Designing a minibinder against a Sphingobium acyl-CoA thioesterase

The target is an acyl-CoA thioesterase from an unclassified Sphingobium, possibly a single domain of it.

Target sequence: MPFETITKVRFAHIDGASIVFYPRYFEMLNAAVEDWFALELGVDFRSMHTDRGLGVPTVQLSAEFIAPSTLGEDLTISLTPERVGRSSCTYSAVFAATGQDRLRATGTLVCMNLETQTSEPWPEDIRARMVGVLVPDM

Starting minibinder: SEIRVYRIRARKNGPGELTLIYRDEDLELLSYEVVDGVVRVRLRFRSGRIETLDFPLSEYPEVEVEELDQ

Here is the predicted structure of the unmutated complex.
């Protein structure tokens, strides 16, 4: 089952035509990834950063814009992990409202050592949880 | 009407790539140019809405725009 969170489209997200300005979707997506770690994987980004010295940057992001989102709508953001590597995780995401997809995305996260600025393997507790929620590759 | 698809690929100086795909009936690429150190891409949607996408060269040294067959 995908991880889901809801974000309301607010004035800070829109352009002069009251349509979500494209970088705001990526800010929402980053927040949803943080929430996924905290609520489903059981480790928030502060703990990752401060206690473990690890970052989780996005190294690849592809997004298809399906339909505009407007002020006041509630966007359901669904995250589905699709592949877990030694130091990476590939996921898909869907932003939807009123039963309609607005944006579909695919992203790749990496586990990065903040001191050395290089990738390193996921801690086993985190990796095990990612694998436990993984959708089989079809 | 005809579905048009544009893909924008923006590569960072290090590892990392951003790919944006826009699809709409009669989607039109209005401009794809460098303005004051920014790669500016402008798309017009069937509704008449114009989206302006700016990619600072300091963050994205390579930006490509390609129309896809769809």
């Amino acid at each position: 089952m995908p991880f889901e969170t809801i974000t309301k489209v607010r004035f800070a997200h829109i352009d002069g035509a009251s349509i979500v300005f494209y970088p705001r979707y990526f800010e929402m997506l980053n927040a949803a990834v943080e929430d996924w770690f905290a609520l489903e994987l059981g480790v928030d980004f502060r703990s990752m950063h401060t206690d473990r010295g690890l970052g989780v940057p996005t190294v690849q992001l592809s997004a298809e814009f399906i339909a505009p989102s407007t002020l006041g709508e509630d966007l359901t953001i669904s995250l589905t992990p699709e592949r877990v590597g030694r130091s990476s995780c590939t996921y898909s995401a869907v932003f939807a409202a009123t039963g309609q997809d607005r944006l579909r995305a695919t992203g790749t996260l990496v586990c990065m050592n903040l001191e050395t600025q290089t990738s390193e393997p996921w801690p086993e507790d985190i990796r095990a949880r990612m694998v436990g929620v993984l959708v089989p590759d079809m | 009407s005809e579905i048009r698809v544009y893909r924008i690929r923006a590569r960072k100086n290090g590892p990392g790539e951003l790919t944006l795909i826009y699809r709409d009936e009669d989607l039109e690429l209005l401009s794809y140019e460098v303005v004051d150190g920014v790669v500016r891409v402008r798309l017009r949607f069937r509704s008449g809405r114009i989206e302006t996408l700016d990619f600072p060269l300091s963050e994205y040294p390579e930006v490509e725009v390609e129309e896809l067959d769809q």

Nothing here was measured in the laboratory: all structures and effects on binding are computed predictions.

Trial 1. The changes to the binder are T19->V/Y22->E. T19 forms backbone hydrogen bonds with target L61 and A63, pairing strand with strand, and rests against target S62. Binder Y22 lies on target F65. Predicted affinity falls sharply, and the variant cannot be placed with confidence. Losing threonine's hydroxyl or putting an acid beside F65 could be responsible.

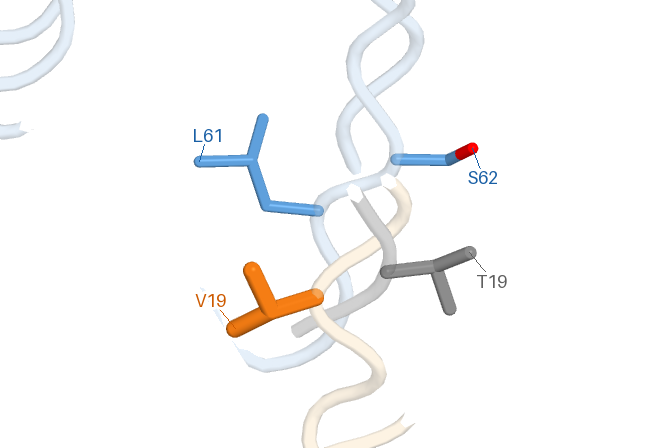
T19->V near target L61 and S62, overlaid on the earlier design's pose, with the old side chain gray, the new one orange and target residues blue. Throughout, dashed lines are the polar contacts of just the one model drawn; the text counts only contacts that most of the models share.

Trial 2. Next comes L20->Y/E51->R. Binder L20 nestles among target Y22, F26 and F65, while E51 only grazes target Y22. The variant is predicted to bind far more weakly, with no reliable pose. This aromatic cluster may suit leucine's shape better than a long, hydroxyl-tipped ring, though the arginine could also contribute.

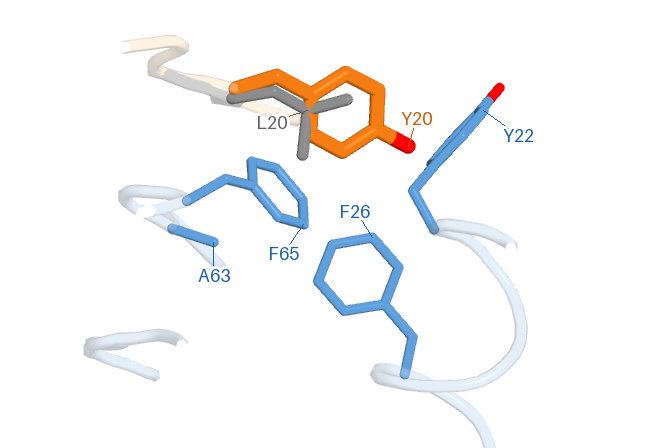
L20->Y with target Y22, F26, A63 and F65.

Trial 3. In E17->I/R49->V, the first position hydrogen-bonds through its backbone to target V59 and L61, and the second leans on target I19. Predicted binding is greatly reduced, and the binder's placement becomes uncertain. Valine probably lacks arginine's reach, but the two changes cannot be judged separately.

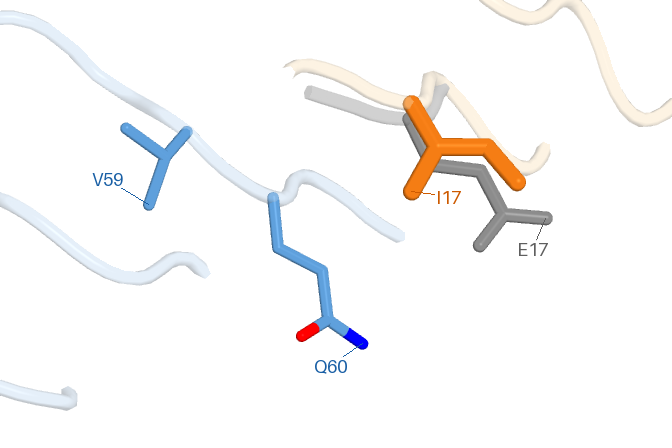
E17->I with target V59 and Q60.

Trial 4. L53->M alters a binder residue that sits against target Y22. Predicted affinity rises, making this the best design so far. Methionine touches the same tyrosine, and its flexible, unbranched chain and polarizable sulfur may fit the ring more closely.

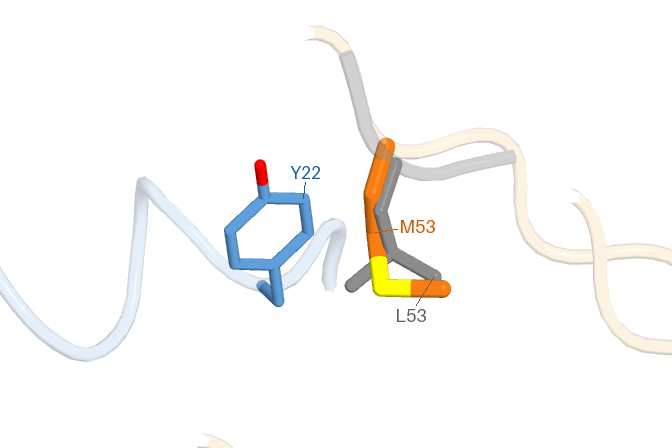
L53->M with target Y22.

Trial 5. With M53 in place, the change is I21->R. Binder I21 makes backbone hydrogen bonds to target A63 and F65 and presses against target E64. Predicted affinity is much lower. Arginine keeps the hydrogen bonds but loses the side-chain contact with E64, despite their opposite charges. Isoleucine's compact shape and preference for strands probably matter more here than charge.

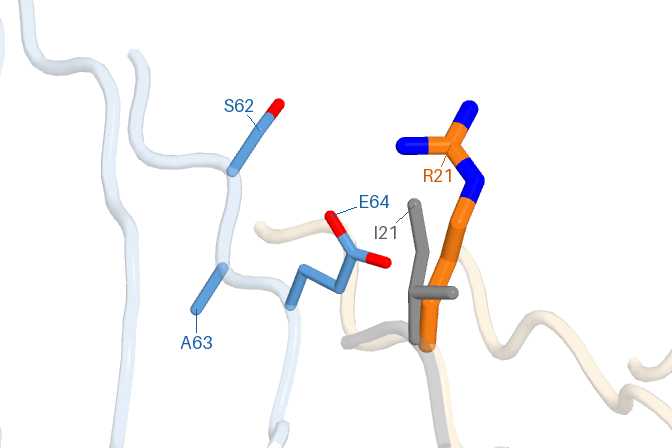
I21->R with target S62, A63 and E64.

Trial 6. This trial makes L18->H/Y22->E. Binder L18 contacts target F26 and L61, and binder Y22 contacts target F65. Predicted affinity drops steeply, and no dependable pose emerges. Both changes bring more polar groups to greasy surfaces, where shedding water is likely to be costly. The glutamate also appeared in trial 1, but neither trial isolates it.

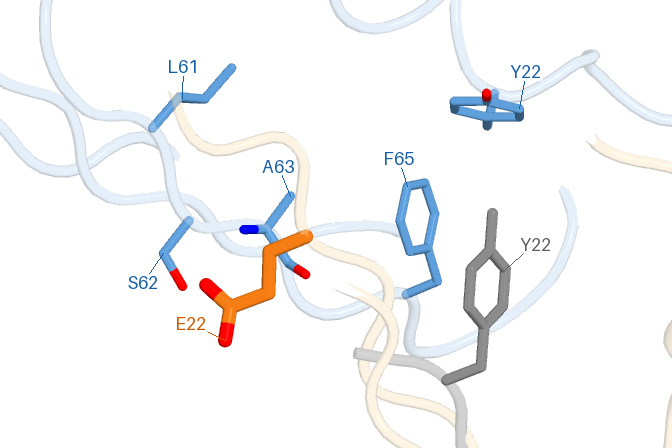
Y22->E overlaid on the earlier design's pose, with target Y22, L61, S62, A63 and F65.

Trial 7. The pair Y22->I/D54->S replaces the binder's tyrosine on target F65 and an aspartate that just brushes target Y22. The variant is predicted to bind much more weakly, and its position is unresolved. Isoleucine may be too short to cover F65, or the aspartate may have a role that its contacts do not reveal.

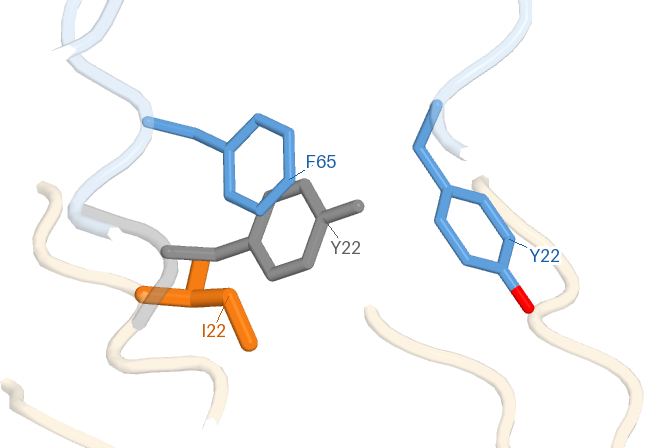
Y22->I with target Y22 and F65.

Trial 8. Here the changes are E51->I/T52->F. In the best design so far, E51 lies near the like-charged target D15, and T52 skims target F21 and Y22. Predicted binding is strongly reduced. I51 only grazes target Y22, and F52 gains no more contact than threonine had. Removing a repulsion would ordinarily help, so the contacts do not explain this result.

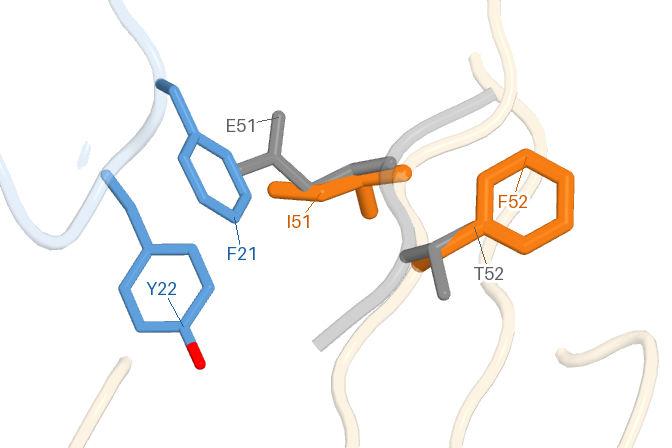
E51->I/T52->F with target F21 and Y22.

Trial 9. Y32->K/M53->F changes a binder tyrosine with no lasting target contact and the methionine on target Y22. Predicted affinity is lower. F53 still meets that tyrosine, and K32 stays out of the interface. A rigid ring may fit less well than methionine, or losing Y32 may disturb the binder's own sheet.

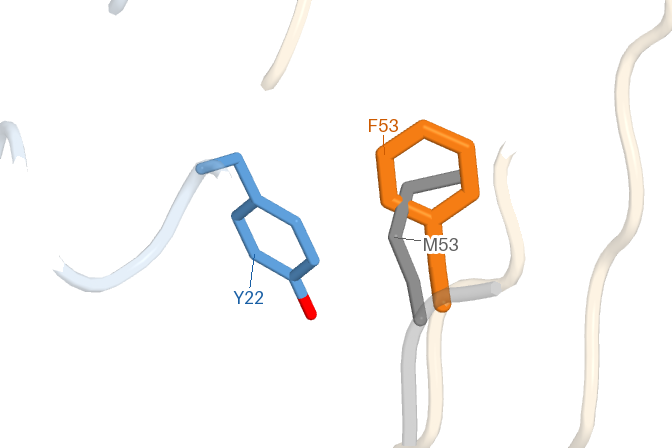
M53->F with target Y22.

Trial 10. In R23->V/E51->A, binder R23 starts with a salt bridge to target E64, and E51 sits near target D15. Predicted affinity falls a long way, leaving no trustworthy pose. Valine cannot form the salt bridge, which is a plausible cause. However, every variant replacing E51 has fared poorly, always alongside another change, so that position is also suspect.

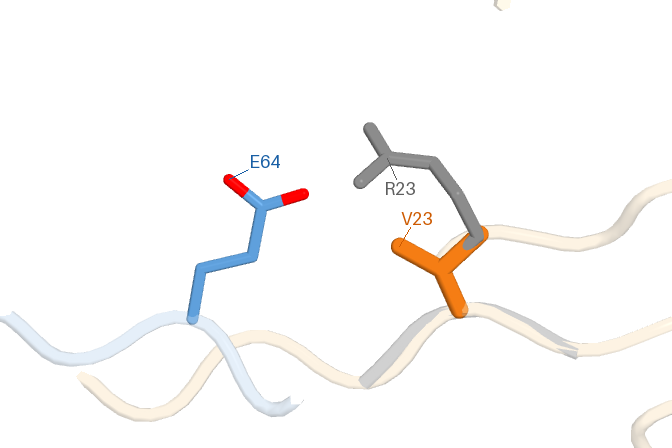
R23->V overlaid on the earlier design's pose, with target E64.

Trial 11. The changes P15->F/L57->E both fall in binder loops. P15 hardly reaches target V59, and L57 makes no steady contact. The variant is predicted to bind more tightly, and both changes are carried forward. F15 now rests on V59, while E57 remains clear of the target. The added hydrophobic contact is the likelier reason, although neither change is tested alone.

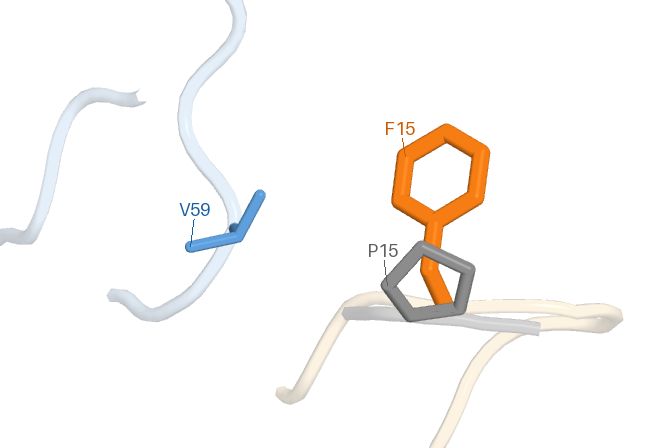
P15->F with target V59.

Trial 12. L18->F/L20->I alters the binder leucines that together touch target Y22, F26, L61 and F65. Predicted affinity is far lower, and the pose is in doubt. Both replacements are hydrophobic, but phenylalanine is bulkier and isoleucine branches closer to the backbone. With trials 2 and 6, this suggests that the patch is selective about shape.

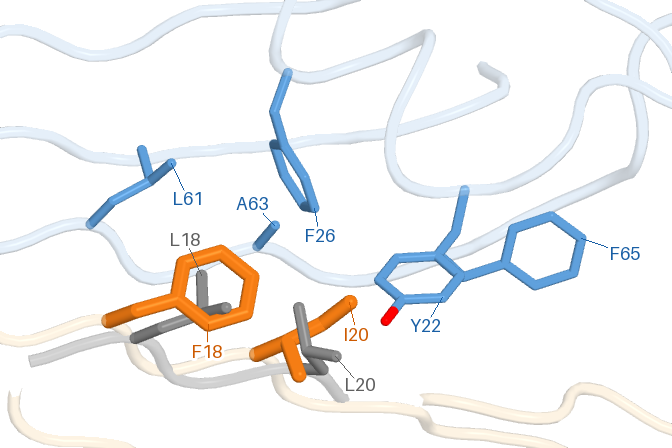
L18->F/L20->I with target Y22, F26, L61, A63 and F65.

Trial 13. I3->V shortens a binder loop residue that has no persistent contact with the target. Predicted binding is essentially unchanged, and the change is not kept. Valine makes no steady contact either, so the lost methylene group probably matters little.

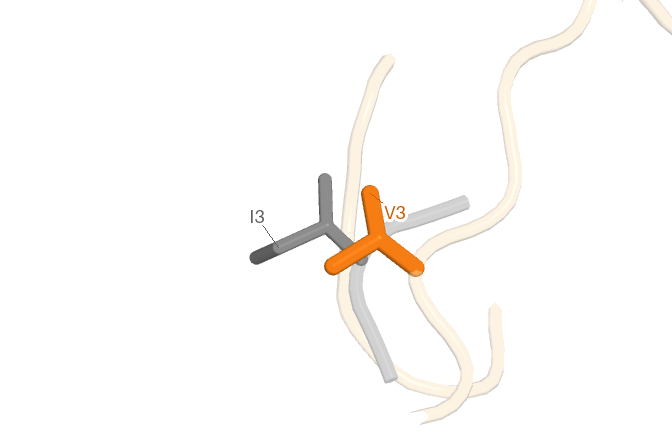
I3->V, with no target residue close enough to draw.

Trial 14. The pair Y22->R/E62->S changes the binder residue on target F65 and a binder glutamate outside the interface. Predicted affinity stays about level, so the best design so far stands. R22 still lies against F65, and the new serine has no steady target contact. Arginine's long chain and flat, charged tip may cover an aromatic ring much as tyrosine does.

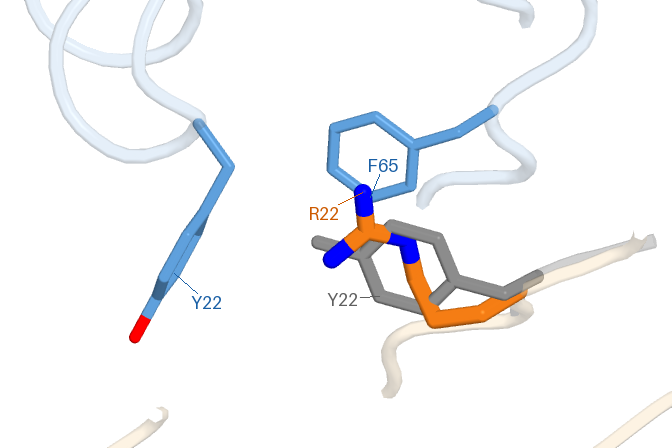
Y22->R with target Y22 and F65.

Trial 15. Now Y22->R is made alone, again replacing the binder's ring on target F65. Predicted binding is about the same, and the change is not adopted. The contact with F65 persists, so this position does not need an aromatic residue. Length may matter instead, since the glutamate and isoleucine tried here are both shorter, though each came with a second change.

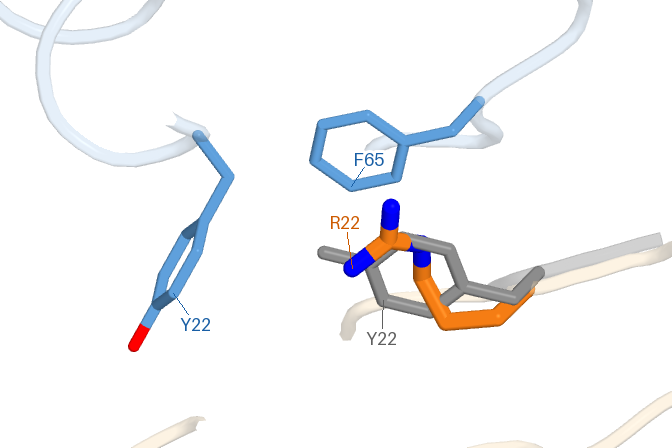
Y22->R on its own, with target Y22 and F65.

Trial 16. Y22->R/D26->V combines that replacement at the F65 contact with one at binder D26, a loop residue with no steady target contact. Predicted affinity is higher, and both changes are kept. R22 stays on target F65 and V26 remains off the interface, but binder R23 and D24 gain backbone hydrogen bonds to F65, with D24 also nestling against it. Since Y22->R alone was neutral, D26->V appears to make the difference, at least alongside R22. It may reshape the loop so that the strand pairing extends further.

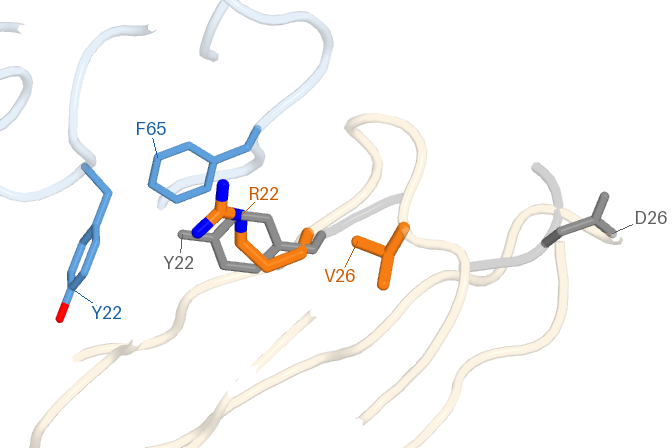
Y22->R/D26->V with target Y22 and F65.

The best design overall carries P15->F/Y22->R/D26->V/L53->M/L57->E. It is predicted to bind far more tightly than the starting design, with a confidently modelled interface.

Final design: SEIRVYRIRARKNGFGELTLIRRDEVLELLSYEVVDGVVRVRLRFRSGRIETMDFPESEYPEVEVEELDQ

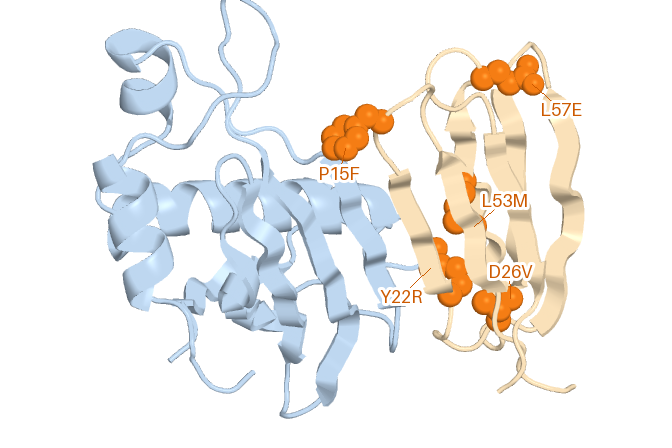
The whole final complex, with the target pale blue, the binder pale orange and side chains that differ from the start as orange spheres.

The predictions favor a binder that pairs its backbone with the target strand from V59 to F65, using binder positions 17, 19 and 21 and continuing through 23 and 24. Leucines at binder 18 and 20 cover target Y22, F26, L61 and F65. Binder 21 is better as isoleucine than arginine, while 22 accepts tyrosine or arginine against F65. Methionine at 53 suits target Y22, and phenylalanine at 15 probably helps by covering target V59. Valine at 26 seems to help indirectly. Around this core, the final model has salt bridges from binder R23 to target E64 and from binder R49 to target D15, with binder E51 against target F21.

The predictions argue against making the central leucines more polar, bulkier or differently branched, placing glutamate or isoleucine at binder 22, or shortening R23 and R49. They also give no support to replacing binder E17, T19 or E51. These cautions come from paired changes, so they mark likely risks without establishing the role of any one residue.